# Mutating a minibinder against HpxZ

The target was the oxalurate catabolism protein HpxZ.

Target sequence: MEVNQPDIVAQVQAAFVEYERALVENDIEAMNALFWHTPETVRYGIAEVQHGGEAIRAWRERCEPVPKSRKLHRTVVTTFGTDFATVSTEFTSDATPLLGRQMQTWARLSPADGWKIVAAHVSLIAMP

Starting binder sequence: SESEKRLAKLVKEGIAKGAEGDEGMLSLLRDAESPEEFFRELKADPELEYYVNLVEKLQREGFSLEEVVEGMKKYLSKFQ

This is the structural model for those sequences.
């Protein structure tokens, strides 16, 4: 299994950048389109859990938009073969002194579907 | 509504000041089966006393436990 093939890393980076754009712009349709819509998809959020893309969409529609001051730090993309990846990042904003941490599992489920988030976890901690 | 805005302000101020036990409180908020279970578990852990006091303050301001928990979840949704 080849790790971090440059063209695969670039594909996952582009998908992650699009997700982060959609998040900051509160583009709910674009965010939800990047999740895999099956019951097996799980999101552990800061204070909630969702199973499946329908639950994630419903929750996101009730959310306030993220602060425009959101910044990412130490983003790490790791790819395994051509169809599986993880993306880990830390985030901050001026709306909280806490450090955010975000991990996503991405899969390329078919050429037509492209890269999708199949698992996600988000937490806040005190700044180290 | 004005009631919802007041709750959001008080929750924001309360959580923004808290640092002690934050991870424990967040874990309970995510995993508890109900607002009552959340509050019971907060009270059982001495390291979470700050958040017990926050919930009780908000209840004295006239918000139900359910409203307080939902307000906390809504505030936290802004970071993800």

All structures and changes in binding described here were predicted by computation rather than measured.

## Step 1: A16N+L26S

The binder's Ala16, in helix 1, only grazed target Pro97, while its Leu26, in helix 2, rested against target Leu124. Predicted affinity increased with the two mutations, and this variant became the running best.

Asn16 hydrogen-bonded to target Thr96 and the backbone of Ala95, and lay against Thr96 and Pro97. Ser26 touched target Ile46 in place of Leu124. An amide suits a loop with exposed polar groups, so the new hydrogen bonds may have helped, but neither mutation was tested alone.

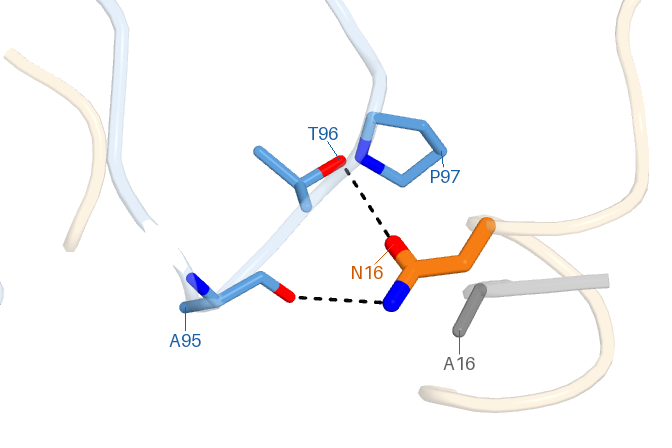
A16N beside target Ala95, Thr96 and Pro97, with the old side chain in gray, the new one in orange and target residues in blue. Dashes in these pictures mark polar contacts in a single prediction; the text follows the consensus of the predictions, so the two can differ.

## Step 2: K78L

Lys78, in the binder's helix 5, leaned on target Glu64. With leucine there, predicted affinity was about the same, and the running best kept lysine.

Leu78 merely skimmed the target loop from Glu64 to Pro67. The lysine's positive charge apparently contributed little, despite its acidic neighbor.

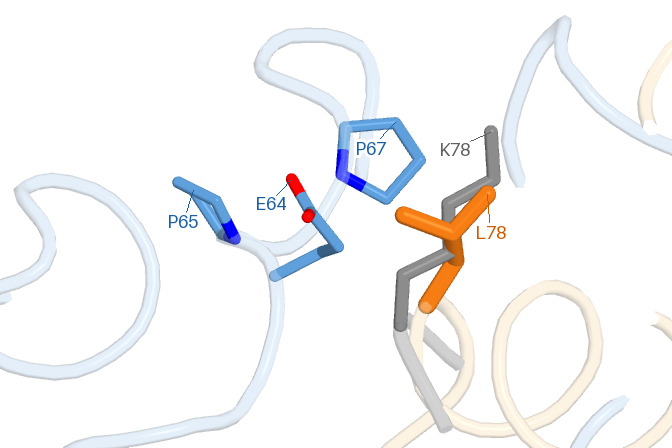
K78L next to target Glu64, Pro65 and Pro67.

## Step 3: D22V

In helix 2, binder Asp22 made only glancing contact with target Leu124 and Ile125. Predicted affinity was much higher with valine, and the mutation was carried forward.

Val22 nestled against target Leu98, Leu124 and Ile125, and binder Ala19 now reached target Ala126. A carboxylate is costly to strip of water beside nonpolar side chains, which offer it no hydrogen bonds in return. Replacing it with a small hydrophobic group probably relieved that penalty.

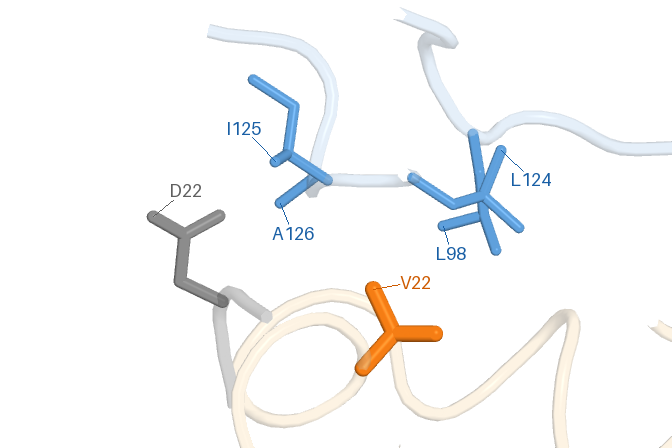
D22V among target Leu98, Leu124, Ile125 and Ala126, with the old binder laid onto the new pose.

## Step 4: A19I+E23N

Both binder positions lay in helix 2: Ala19 touched target Ala126, while Glu23 formed a salt bridge with target Arg101 and rested on Ile125. The pair lowered predicted affinity and was dropped.

Ile19 met target Leu98 instead, Asn23 scarcely reached target Leu124, and binder Val22 lost contact with target Ile125. The missing salt bridge, the added bulk at position 19, or both could have been responsible.

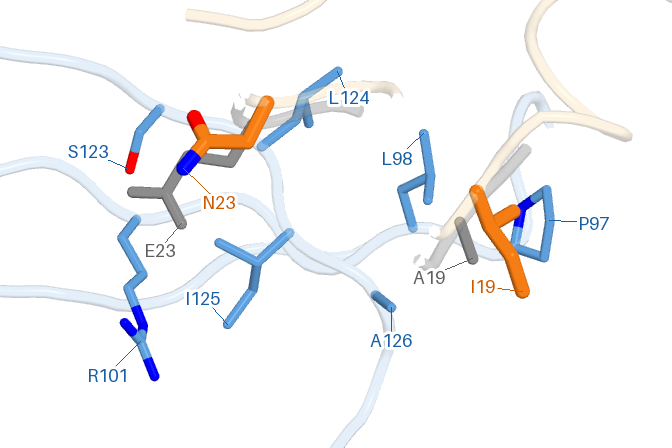
A19I+E23N with target residues including Leu98, Arg101, Leu124, Ile125 and Ala126.

## Step 5: K73W+F79I

Binder Lys73, in helix 5, brushed target Ala47. Phe79, in the binder's terminal loop, sat among target Pro67, Phe91, Ala95, Thr96 and Leu124. Predicted affinity hardly moved, so neither mutation was kept.

Trp73 spread over target Ala47, Trp59 and Arg62, and binder Ser77 gained hydrogen bonds to target Glu48 and Trp59. Ile79, however, retained only target Leu124. Gains along the helix may have offset losses at the tail.

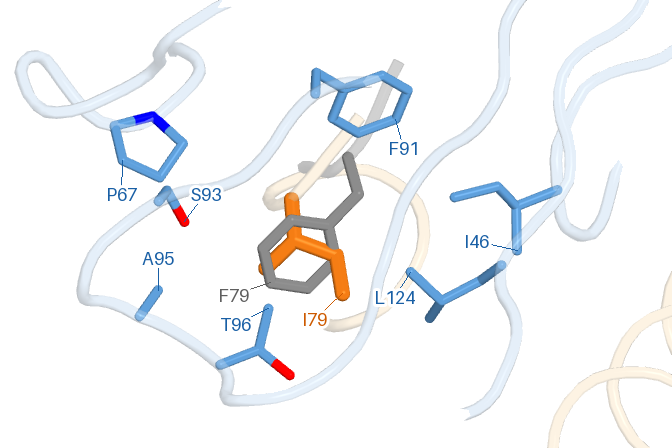
F79I with surrounding target residues, including Pro67, Phe91, Ala95, Thr96 and Leu124.

## Step 6: S26W+F79V

Binder Ser26 touched target Ile46, and the ring of binder Phe79 occupied its site by target Phe91 and Leu124. Predicted affinity decreased sharply, and the running best stood.

Trp26 contacted target Ile46 and Leu124 and hydrogen-bonded to the latter's backbone, while Val79 reached only target Thr96. Valine was plausibly too small to replace the ring, though the bulky tryptophan may have carried a cost of its own.

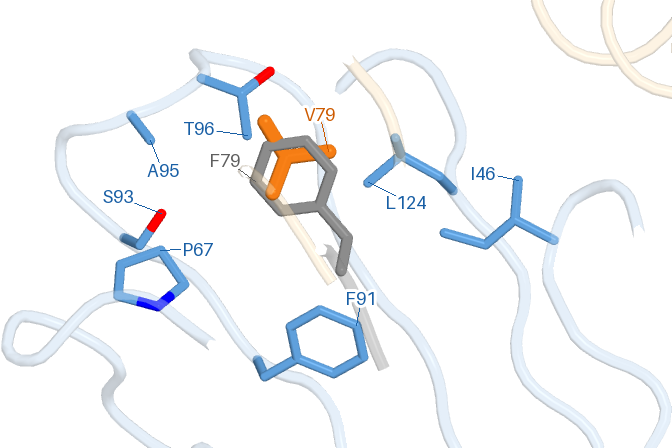
F79V amid target Ile46, Pro67, Phe91, Ser93, Ala95, Thr96 and Leu124.

## Step 7: A19M+R30L

Binder Ala19 lay against target Ala126. Further along helix 2, Arg30 stretched over target Ala47, Glu48 and Val49 and hydrogen-bonded to the backbone of Gly45. This variant had lower predicted affinity and was set aside.

Met19 added contact with target Leu98. Leu30 touched target Tyr44, Ala47 and Glu48, but its side chain could not donate a hydrogen bond. That polar loss or crowding at position 19 might explain the decrease.

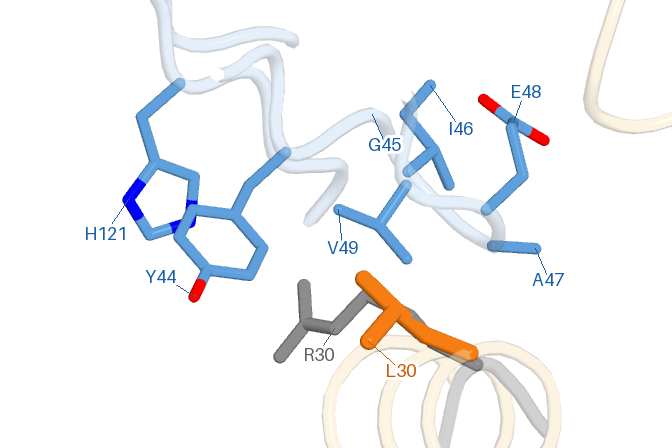
R30L beside the target stretch from Tyr44 to Val49, with His121.

## Step 8: Q80F

The binder's C-terminal Gln80 contacted target Leu23, Trp59 and Val66, hydrogen-bonding to target Arg60 and, through its own backbone, to target Arg70. Phenylalanine decreased predicted affinity, so glutamine stayed.

Phe80 lay against target Leu23, Arg43 and Val122, and the hydrogen bonds were gone. This site mixed nonpolar surface with arginines, and probably suited a slender side chain with a polar tip better than a ring.

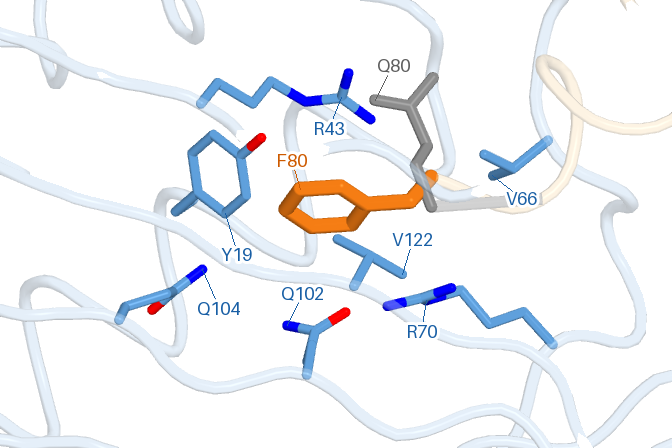
Q80F with target residues including Arg43, Val66, Arg70 and Val122.

## Step 9: V22A

Binder Val22 sat against target Leu98, Leu124 and Ile125. Trimming it to alanine left predicted affinity essentially unchanged, and the running best retained valine.

Ala22 touched only target Leu98, yet did about as well. This suggested that the large gain in step 3 owed more to removing aspartate than to valine's additional contacts.

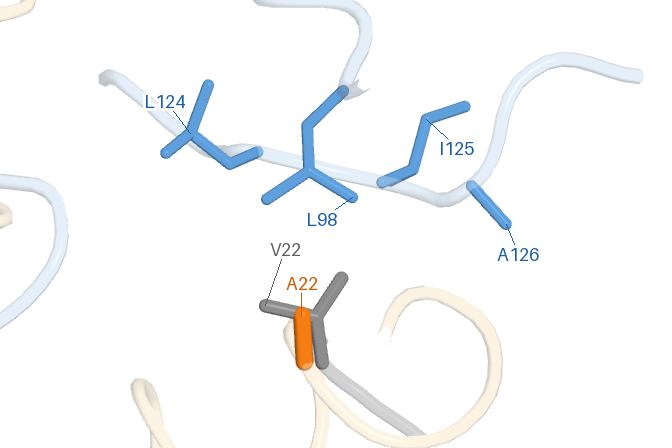
V22A facing target Leu98, Leu124, Ile125 and Ala126.

## Step 10: K78M

Binder Lys78 still rested on target Glu64. Methionine gave higher predicted affinity and joined the running best.

Met78 kept the contact with target Glu64 and also reached Pro67, which binder Phe79 gave up. Binder Ser77 gained contact with target Cys63, and the backbone of binder Gln80 hydrogen-bonded to target Gln102. A flexible, unbranched, uncharged side chain likely settled against the proline in a way that neither lysine nor the branched leucine of step 2 did.

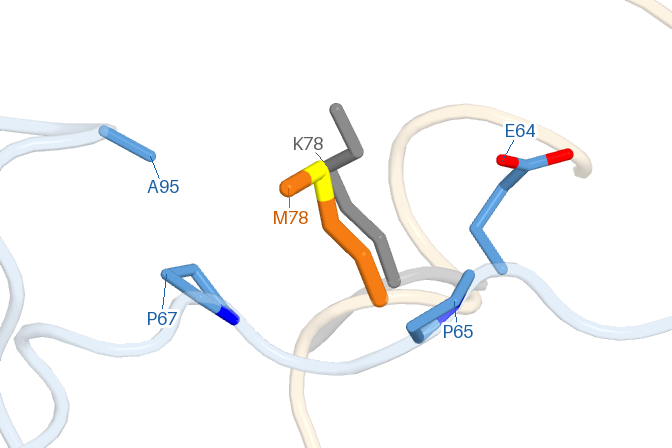
K78M near target Glu64, Pro65, Pro67 and Ala95.

## Step 11: E20D

Glu20, in the binder's helix 2, lay just within reach of target Ala126. Shortening it made no appreciable difference to predicted affinity, and the mutation was not adopted.

Asp20 had the same charge and the same faint contact, as might be expected of a conservative change at the rim of an interface.

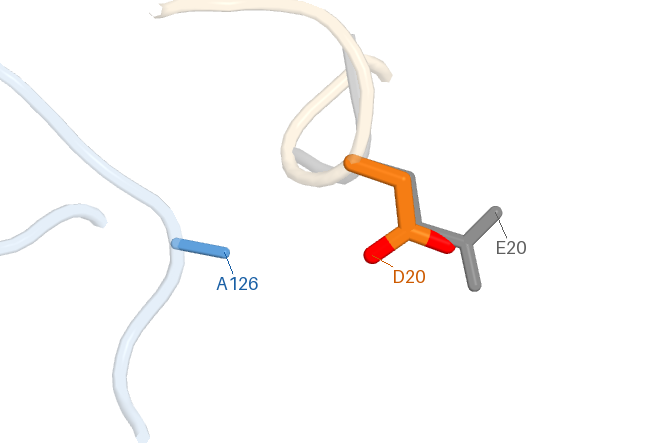
E20D beside target Ala126.

## Step 12: A19F

The methyl group of binder Ala19 touched target Ala126. Predicted affinity was lower with phenylalanine, and alanine remained.

Phe19 found no partner beyond target Ala126, so the contacts did not explain the decrease. Alongside the paired mutations of steps 4 and 7, however, this single change suggested that position 19 accommodated large side chains poorly.

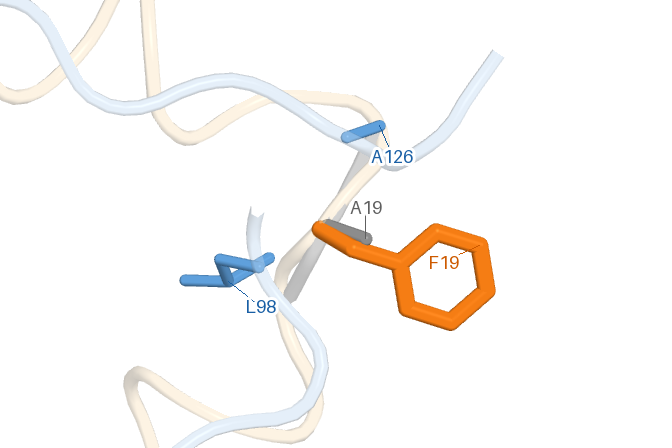
A19F next to target Leu98 and Ala126.

## Step 13: Y75F

Tyr75, in the binder's helix 5, hydrogen-bonded to the backbone of target Ala95. Predicted affinity held roughly steady without its hydroxyl group, and the running best was unchanged.

Phe75 lost the bond and only grazed target Ala95. That bond was probably worth little overall, as often happens when water can satisfy the same groups.

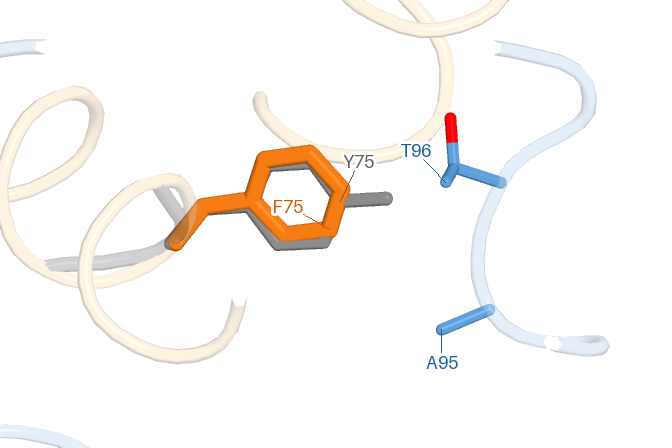
Y75F alongside target Ala95 and Thr96.

## Step 14: V22L

Binder Val22 occupied the patch formed by target Leu98, Leu124 and Ile125. Lengthening it to leucine decreased predicted affinity, so valine was kept.

Leu22 contacted only target Leu124, and neighboring binder Glu23 came away from target Ile125. Since alanine had been tolerated, leucine was likely too long to fit well. Hydrophobicity alone did not appear sufficient here.

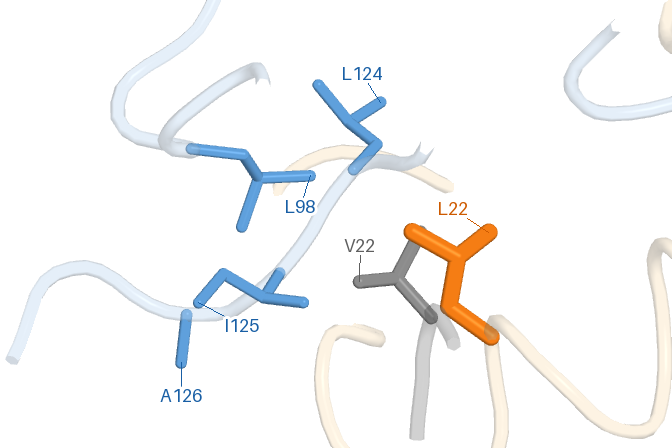
V22L with target Leu98, Leu124, Ile125 and Ala126.

## Step 15: I15F+Q80R

Binder Ile15, in helix 1, lightly touched target Leu98. Binder Gln80 lay among target Leu23, Trp59 and Val66 and hydrogen-bonded to Arg60. Predicted affinity was far lower for the pair, which was discarded.

Arg80 kept those nonpolar neighbors but brought a positive charge close to target Arg60. Phe15 only skimmed target Pro97, while binder Asn16 lost its hydrogen bonds to target Ala95 and Thr96. Charge repulsion and the disturbance in helix 1 may each have contributed.

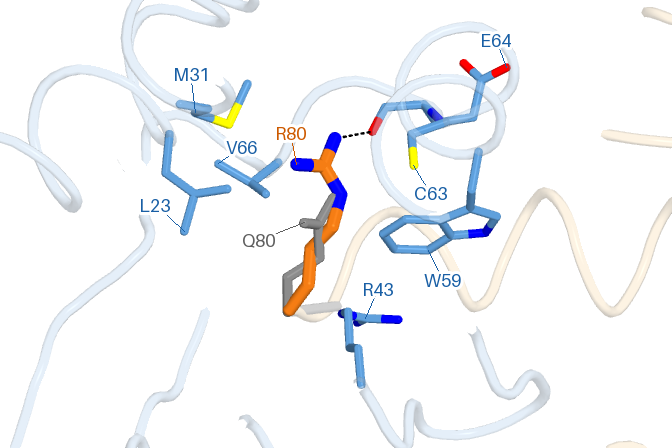
Q80R among target residues including Leu23, Trp59, Cys63, Glu64 and Val66.

## Step 16: D31E

Asp31, in the binder's helix 2, had no lasting contact with the target. Glutamate gave similar predicted affinity and was not carried forward.

Glu31 also found no steady partner. Binder Arg30 gained a hydrogen bond to the backbone of target Ile46, apparently to little effect.

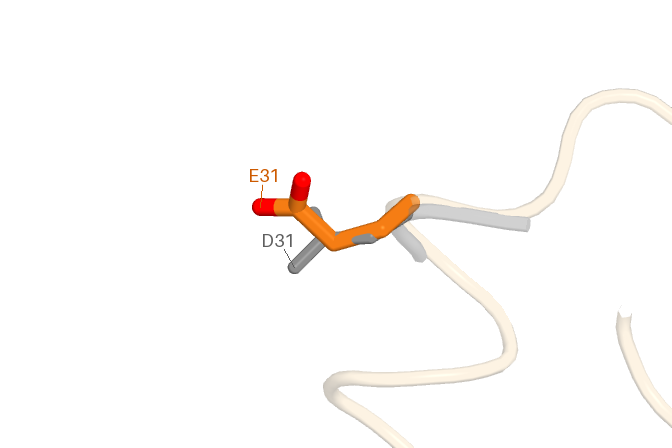
D31E, with no target residue near enough to be drawn.

## Step 17: R30L+Q80F

Binder Arg30 ran along target Ala47, Glu48 and Val49, and binder Gln80 engaged target Leu23, Trp59, Arg60 and Val66. Together the mutations caused a large decrease in predicted affinity, and neither was kept.

Leu30 no longer reached target Val49. Phe80 shifted onto target Arg43, Gln102 and Val122, hydrogen-bonding only through its backbone, and binder Ser77 lost hold of target Cys63 and Glu64. The drop exceeded that for Q80F alone, hinting that Arg30 mattered too, although the running best had since acquired Met78.

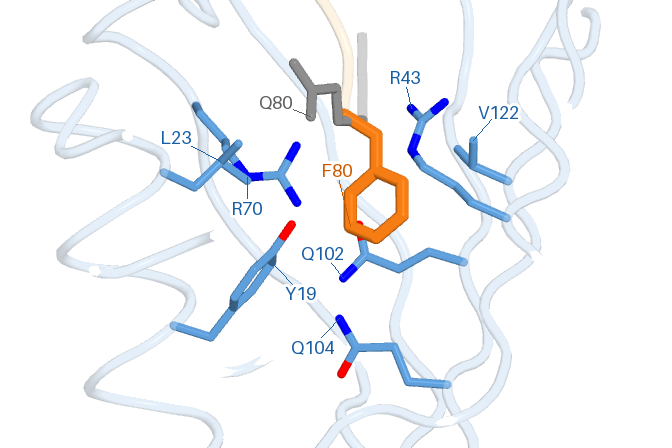
Q80F with target residues including Leu23, Arg43, Arg70, Gln102 and Val122.

## Step 18: K57E

Lys57, in the binder's helix 4, made no persistent contact with the target. Reversing its charge left predicted affinity about level, and lysine stayed.

Glu57 likewise remained out of contact, presumably too far from the interface for its charge to matter.

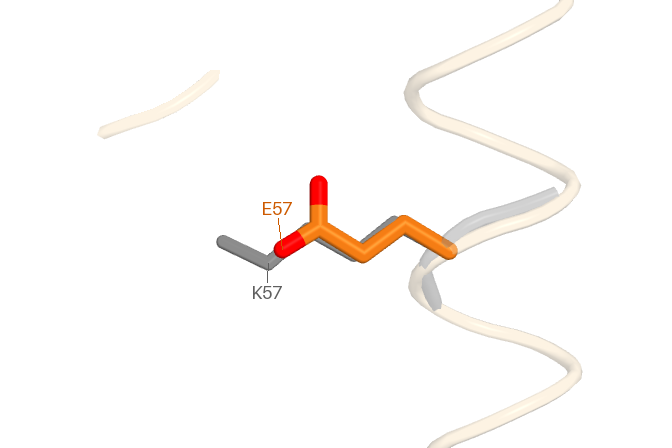
K57E, with no target residue close enough to appear.

## Step 19: K12I

In helix 1, binder Lys12 made marginal contact with target Ala95. There was little change in predicted affinity with isoleucine, and the running best stood.

Ile12 had no stable target contact, so this position probably added little with either side chain.

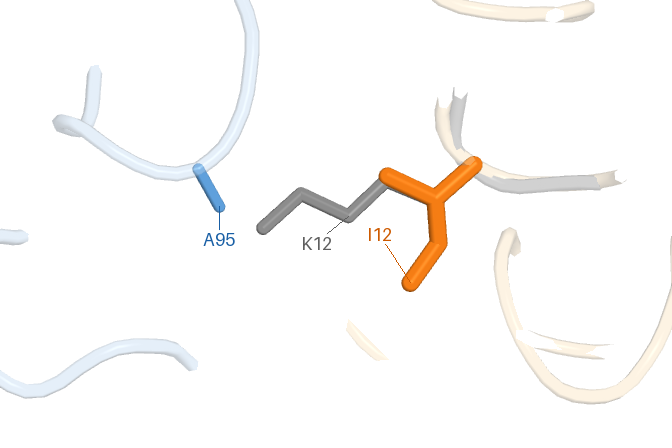
K12I near target Ala95.

## The overall best design

The best design was the variant from step 10, carrying A16N+D22V+L26S+K78M. Its predicted affinity was much higher than that of the starting binder, and its interface was modelled with confidence.

Final binder sequence: SESEKRLAKLVKEGINKGAEGVEGMSSLLRDAESPEEFFRELKADPELEYYVNLVEKLQREGFSLEEVVEGMKKYLSMFQ

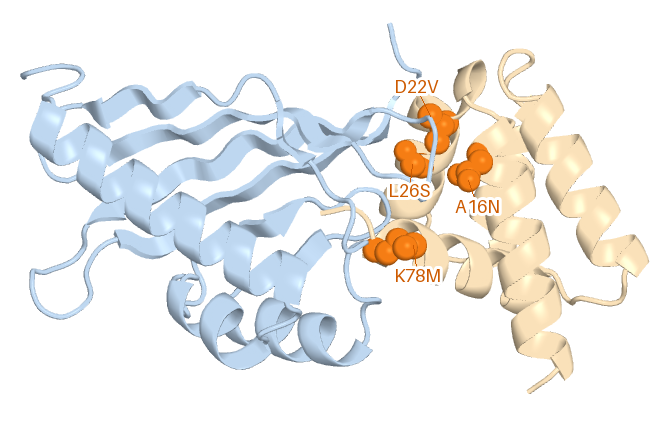
The whole final complex, with the target in pale blue, the binder in pale orange and the side chains that differ from the start as orange spheres.

## What HpxZ wants from a binder

Opposite target Leu98, Leu124 and Ile125, the predictions favored a small nonpolar residue at binder position 22, either valine or alanine, with alanine nearby at position 19. Binder Asn16 and Ser26 were favored as a pair, the first hydrogen-bonding to target Ala95 and Thr96 and the second touching target Ile46.

At the binder's C-terminal end, they favored methionine at position 78, against target Glu64 and Pro67, and the neutral, polar glutamine at position 80, beside target Arg60. The binder's aromatic Phe79 and long, polar Arg30 also made broad contacts and seemed worth keeping, although neither was mutated alone. Binder positions 12, 20, 31, 57 and 75 tolerated the substitutions tried.

The binder residues to avoid, by these predictions, were aspartate or leucine at position 22, bulky side chains at position 19, and phenylalanine or probably arginine at position 80.